# Replacements in a nanobody designed against a bacterial metal-sulfur cluster assembly factor

Target, the assembly factor: MVDKEKVITALRDVYDPEIGVNVVDLGLIKELKIDNDNVTVDMVLTIPGCPLREYMISQVRETVESVEGVKSVTVNLLDDVWSW

Starting nanobody: QVQLQESGGGLVQAGGSLRLSCAASGSTDNIIRTDWDRQAPGKQRELVATIYSDGGTDYADSVKGRFTISRDNAKNTVYLQMNSLKPEDTAVYYCNATQLLDTGIRVKYWGQGTQVTVSS

Folding the sequences together gives this model.
């Protein structure tokens, strides 16, 4: 069974390399959808068209995939504008 | 962790009624909305009804006036009363809940679903 607290704790280790703050504290993670062993992460980036887009997506996906009980991860980038 | 258990599905004749239940257990603090969705074979899942933490409700046009969503906070259970059922209401019905965490992150959980079959 996937534990939401372990997912969030793992995501606190993923940093925005330009700001130096983790994606949870920056407010980049908007929603977690937990369906048995499948986790979907809805997130935003700090700027539209960020050149590190694919890097950030892969870091989030890989980090959540490493959490106990997770079998698959989908990361969705939302169109919403980031605001602190 | 939030766990959702649906019950109350079954076979009913057109014009009949059923009441579905969605019982929530675990760390249920700050659930801000609970939805009932349905999925008929070969169709996309569709939102049927929503109840918000403030008691507000919303319904799909196809069920307005026939379905009522309600909540019993003492039992941590959300209900869907389905009246005047039609064969078109045949589907698997899922409840899902959205929890808002102190971090501002929303977490959405699903139940396993309950089958509703409406015969003509």
């Amino acid at each position: 069974m996937v534990d939401k607290e372990k997912v969030i704790t793992a995501l606190r280790d993923v940093y925005d390399p330009e700001i130096g703050v983790n994606v949870v504290d920056l407010g980049l993670i908007k929603e977690l959808k937990i369906d048995n062993d499948n986790v979907t992460v809805d997130m935003v980036l700090t700027i539209p068209g960020c050149p590190l887009r694919e890097y950030m997506i892969s870091q989030v996906r890989e980090t959540v995939e490493s959490v106990e009980g997770v079998k698959s991860v989908t990361v969705n980038l939302l169109d919403d504008v980031w605001s602190w | 962790q939030v766990q959702l258990q649906e019950s109350g599905g079954g076979l009913v004749q057109a014009g009949g009624s059923l009441r579905l239940s969605c019982a929530a257990s675990g760390s249920t603090d700050n659930i801000i909305r609970t939805d009932w969705d349905r999925q008929a074979p070969g169709k996309q899942r569709e939102l049927v009804a929503t109840i918000y933490s403030d008691g507000g409700t919303d319904y799909a046009d196809s069920v307005k006036g026939r379905f009522t969503i309600s909540r019993d906070n003492a039992k941590n259970t959300v209900y869907l009363q389905m009246n005047s059922l039609k064969p078109e209401d045949t589907a698997v019905y899922y409840c899902n809940a959205t929890q808002l965490l102190d971090t501002g992150i929303r977490v959405k959980y699903w139940g396993q679903g309950t089958q509703v079959t409406v015969s003509s």

The site combines a target strand, K30 to D35, with a helical face carrying K4 and I8. The binder's CDR3 loop runs along the strand, where its R106 and K108 make backbone hydrogen bonds. Numbering is sequential along each chain, not by an antibody scheme. All structures and binding effects are evaluated by computation, not by experiment.

Each step modifies the parent, the best design so far. Replaced residues always belong to the binder, and the residues they contact to the target.

## S27→P and I105→L

S27, in CDR1, hydrogen-bonds to K4, while I105, in CDR3, rests against I8, I29 and L32. With both replacements, the binder is predicted to grip far worse, and the parent stays. No reliable bound position emerges. Proline may constrain CDR1, or leucine may fit differently.

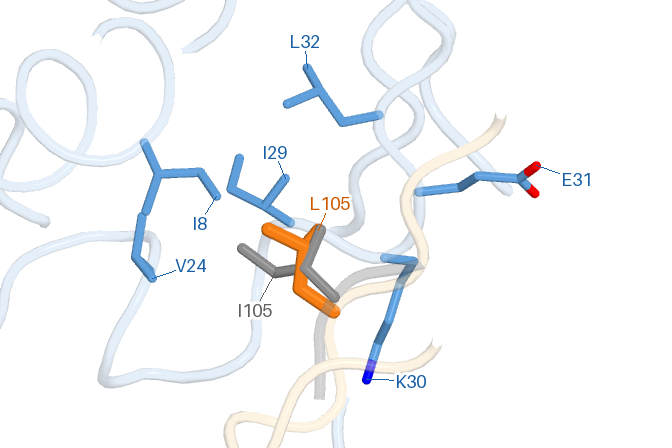
I105→L near target I8, I29 and L32, with the old side chain gray, the new one orange and target residues blue. The close-ups each come from a single predicted structure, whose polar contacts are dashed; the description keeps to bonds found in a majority of the models.

## S27→E and I105→V

The same K4 bond and nonpolar contacts are in play. According to the structural model, these replacements decrease binding, and they are dropped. E27 forms a salt bridge with K4, and V105 keeps all three of isoleucine's partners. The contacts do not explain the decline, though the smaller valine may fill the space less well.

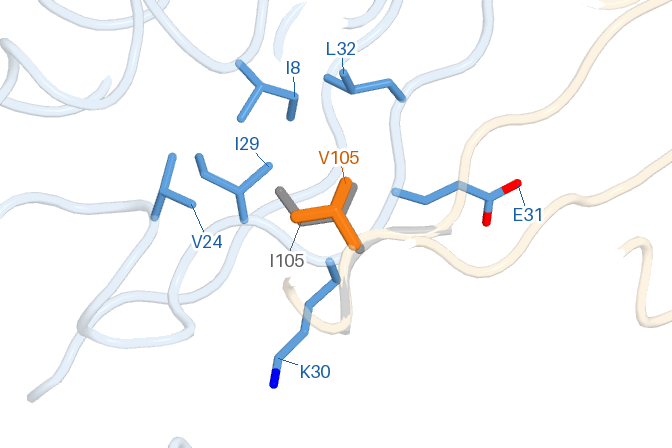
I105→V near target I8, I29 and L32.

## L101→E and V107→I

In CDR3, L101 lies against K4, and V107 against K4, L32 and I34. The computed call is about even, so the parent remains. E101 pairs with K4 and reaches I8, but sits near the like-charged E5. I107 loses I34, and the binder's Q1 and S27 lose hydrogen bonds to K4. Gains and losses plausibly cancel.

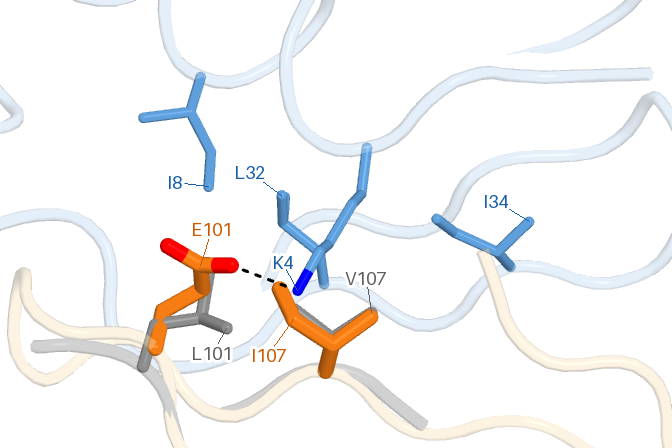
L101→E and V107→I with target K4, I8, L32 and I34.

## S27→G and T103→I

S27 bonds to K4, and T103, in CDR3, touches V24. The variant's predicted affinity comes out ahead, making it the new parent. G27 has no steady contact, while I103 takes over I8 from the binder's I105. The binder's W110 also reaches D35. Isoleucine likely suits the nonpolar I8, although glycine may share the credit.

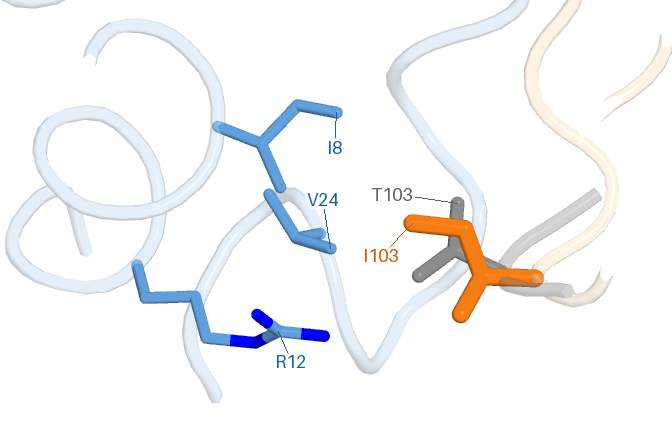
T103→I near target I8, R12 and V24.

## I103→D and K108→Y

I103 covers I8. K108 lies along K33 and bonds through its backbone to L32 and I34. The variant behaves in the model as a severely compromised binder and is discarded. Its placement is uncertain. A charge beside I8 or a bulky ring on the paired strand could be responsible.

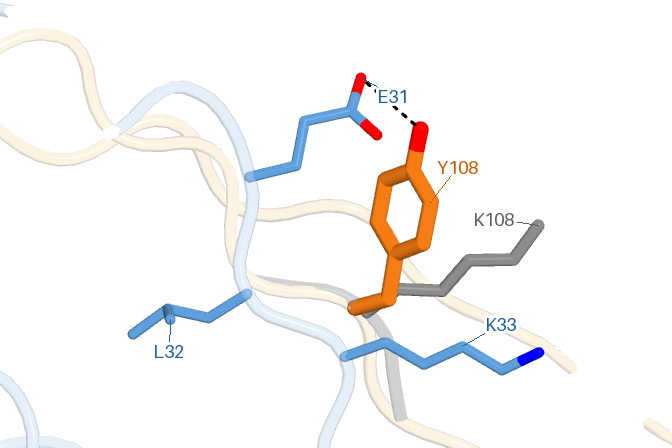
K108→Y beside target E31, L32 and K33.

## I105→F and Y109→H

I105 now rests on I29, while Y109, in CDR3, only grazes K4 and I34. With these replacements, the modelled grip is much worse, and the parent stands. No dependable complex is found. Phenylalanine may be too large for the space, but histidine's part is unresolved.

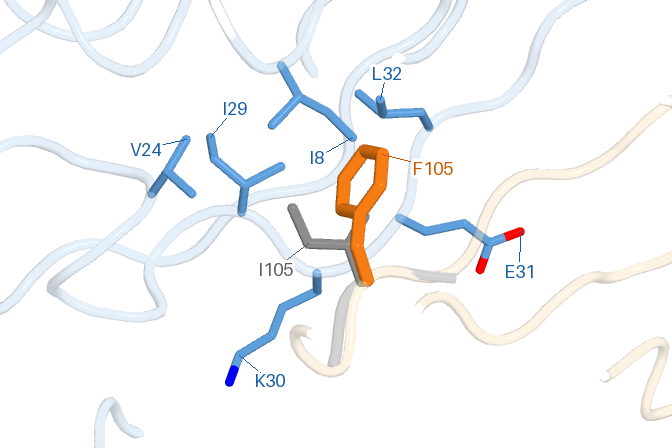
I105→F, overlaid on the parent's pose, near target I8, I29 and L32.

## R106→N and Y109→K

R106 forms a salt bridge with E31 and backbone bonds with K30 and L32, whereas Y109 is peripheral. According to the model, the pair sharply decreases binding, so neither is kept. The binder cannot be placed with confidence. Asparagine lacks the charge to pair with E31, and K109 may be repelled by K4.

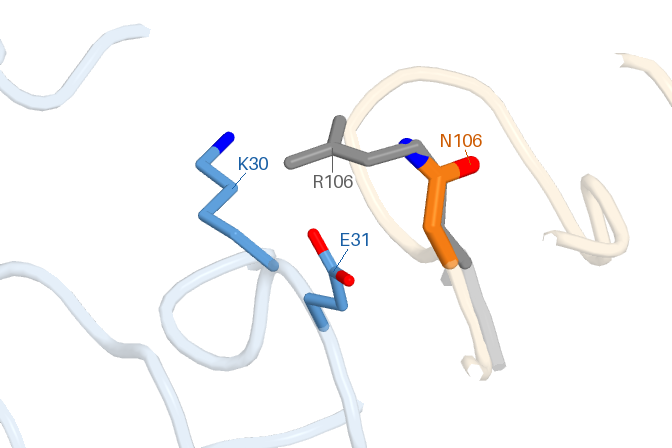
R106→N, overlaid on the parent's pose, with target K30 and E31.

## Q99→E and Y109→Q

Q99, in CDR3, brushes K4, and Y109 brushes K4 and I34. The computed call is better, and both replacements carry forward. E99 forms a salt bridge with K4, while Q109 only skims I34. In the binder's framework, R45 gains a salt bridge with D35 and W110 a backbone bond with I34, although L101 and V107 lose some packing. Charge pairing and longer strand pairing probably outweigh that loss.

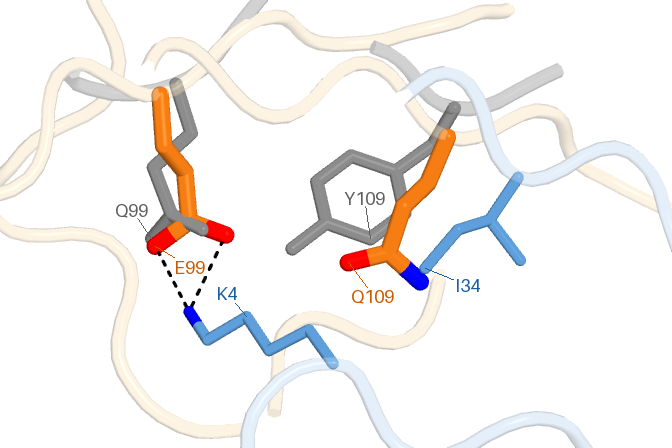
Q99→E and Y109→Q with target K4 and I34.

## L101→D and Q109→Y

L101 now makes only glancing contact with K4 and I8, as Q109 does with I34. The variant's predicted affinity falls behind, and the parent is retained. D101 pairs with K4 but approaches the acidic E5. Y109 settles against I34, while the binder's W110 loses its backbone bond there. Either the repulsion or the lost bond could account for the result.

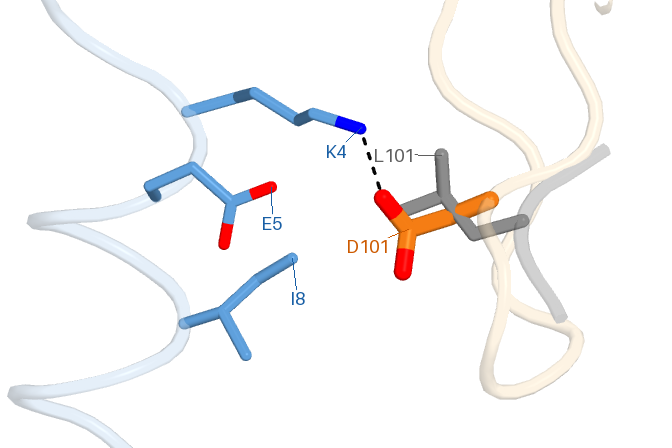
L101→D near target K4, E5 and I8.

## I105→D and K108→L

I105 contacts I29 and L32, and K108 pairs with the target strand beside K33. This variant is modelled as a greatly weakened binder and is set aside. It has no trustworthy pose. Burying aspartate among nonpolar side chains is probably costly, though leucine may also contribute.

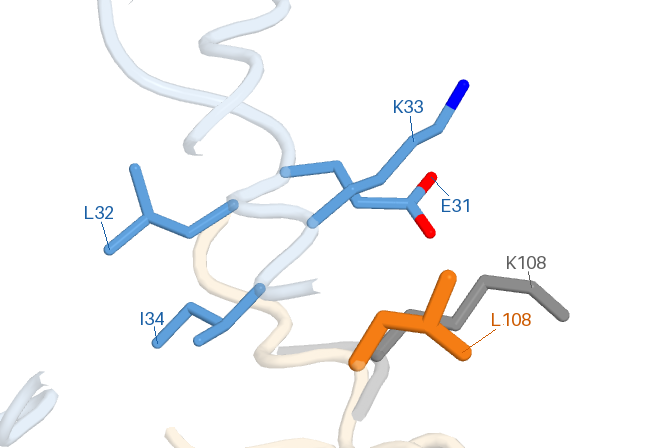
K108→L, overlaid on the parent's pose, beside target E31 to I34.

## G104→A and R106→Y

G104, in CDR3, lightly touches K30, and R106 holds E31. With both replaced, the expected grip is far worse, and the parent is unchanged. The model settles on no clear arrangement. Tyrosine cannot make the salt bridge, and alanine may restrict a bend that glycine allows.

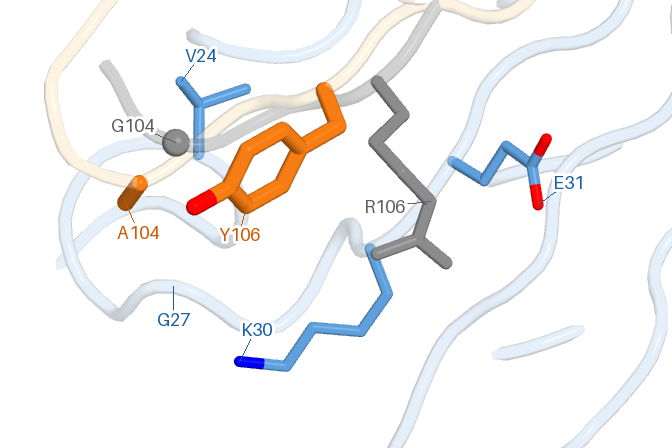
G104→A and R106→Y with target V24, G27, K30 and E31.

## L101→G and I105→T

L101 skims K4 and I8, while I105 sits against I29 and L32. The model indicates a large decrease in binding, so the pair is dropped. The bound geometry is unresolved. Glycine may loosen the loop, and threonine brings a hydroxyl to a nonpolar surface.

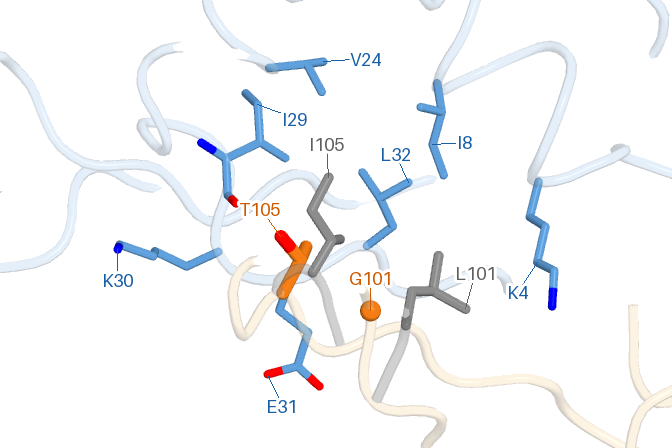
L101→G and I105→T, overlaid on the parent's pose, near target K4, I8, I29 and L32.

## I103→T and Q109→Y

I103 lies on I8, and Q109 just reaches I34. The computed call on restoring both starting residues is worse, and the parent stays. T103 leaves I8 and merely grazes R12, while Y109 grazes K4 and I34. The binder's L101 and V107 regain packing, but W110 again loses its backbone bond. That loss accompanies both returns to tyrosine, suggesting that the ring hinders strand pairing.

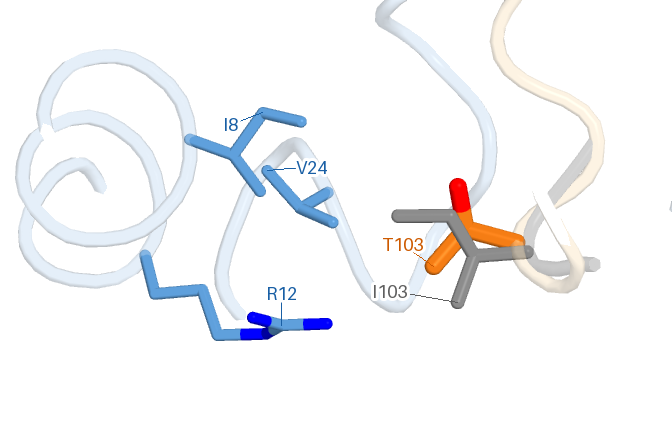
I103→T near target I8, R12 and V24.

## I105→L and R106→E

I105 touches I29 and L32, and R106 pairs with E31. Predicted affinity comes out behind the parent's, so neither replacement is adopted. L105 spreads across I8 and I29 to L32, while the binder's I103 loses I8. E106 keeps the backbone bonds but places a negative charge beside E31. Repulsion is a likely cost, and leucine's broader contact does not rescue the variant.

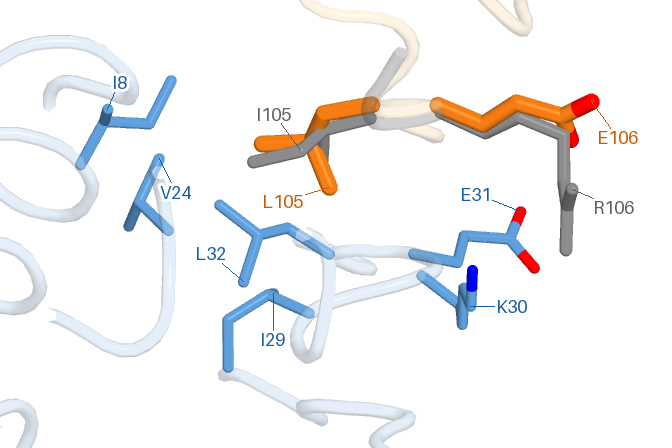
I105→L and R106→E near target I8 and I29 to L32.

## I103→D and R106→H

I103 supplies a nonpolar contact with I8, and R106 a salt bridge with E31. The variant behaves in the model as a poorer binder and is not kept. D103 trades I8 for a salt bridge with R12, and the binder's I105 regains I8. H106 retains the backbone bonds and touches E31 without a salt bridge. The new charge pair apparently does not repay what is lost.

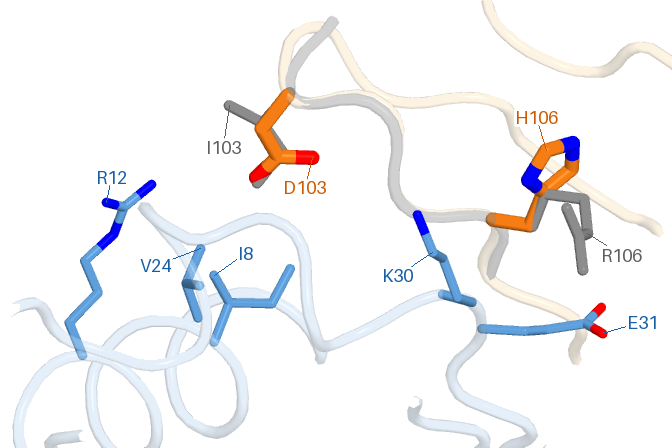
I103→D and R106→H with target I8, R12, K30 and E31.

## L101→Q and K108→W

L101 sits at the edge of K4 and I8, and K108 runs alongside K33. With these replacements, the predicted grip is much worse, leaving the parent in place. No convincing pose results. Tryptophan could in principle make the same backbone bonds, so its side chain may be at fault, though glutamine is not excluded.

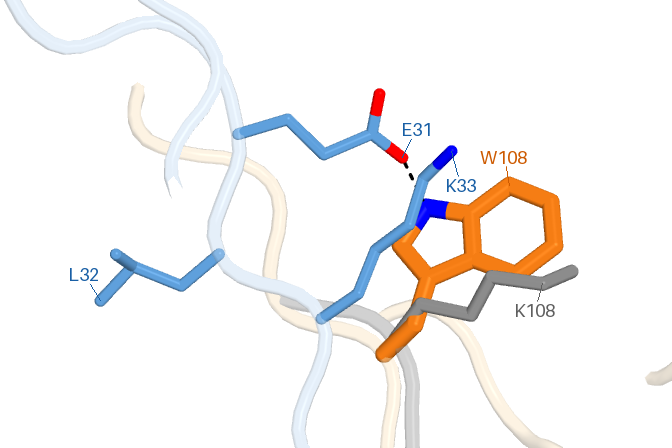
K108→W beside target E31, L32 and K33.

## T28→I and D29→G

Neither of these CDR1 residues contacts the target steadily. According to the structural model, replacing them increases binding, and the variant becomes the parent. I28 and G29 make no steady contact either, so contacts do not explain the gain. Altered loop shape or the removal of a negative charge may act indirectly.

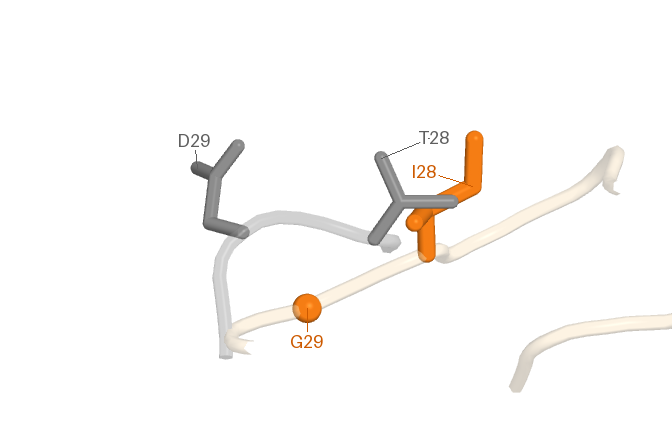
T28→I and D29→G, with no target residue close enough to be drawn.

## The resulting design

The best design carries S27→G, T28→I, D29→G, Q99→E, T103→I and Y109→Q. It is predicted to bind far better than the starting nanobody, with a confidently modelled interface.

Final sequence: QVQLQESGGGLVQAGGSLRLSCAASGGIGNIIRTDWDRQAPGKQRELVATIYSDGGTDYADSVKGRFTISRDNAKNTVYLQMNSLKPEDTAVYYCNATELLDIGIRVKQWGQGTQVTVSS

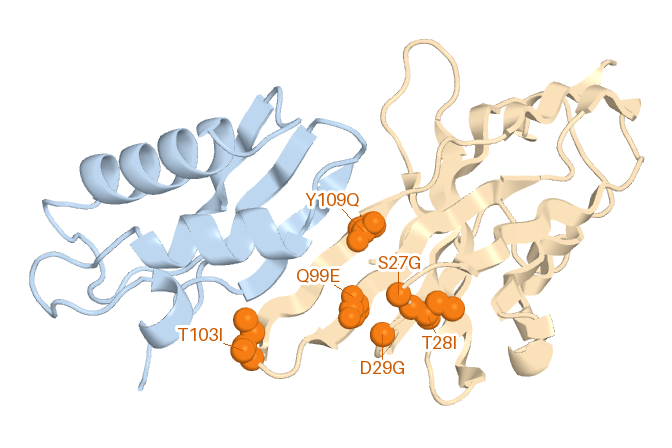
The whole final complex, with the target pale blue, the binder pale orange and side chains that differ from the start as orange spheres.

## What the target wants from a binder

Because every step changes two residues, individual preferences remain inferences. The predictions favor backbone pairing from the binder's R106, K108 and W110 to the target's K30, L32 and I34. They favor opposite charges around that strand: binder R106 with target E31, R45 with D35, and E99 with K4. For nonpolar contact, they favor isoleucine at binder positions 103 and 105, against target I8 and I29. Binder V107 rests against target K4, and Q1, Q3 and Q112 add contacts at the margins. Glutamine at 109 appears preferable to tyrosine.

The predictions argue against replacing the binder's I105 or R106, and against aromatic or leucine side chains at 108, as every such variant fares worse. A new salt bridge is not sufficient: variants with acids at binder positions 27, 101 or 103 form one without a predicted gain, and at 101 the acid also approaches the target's E5.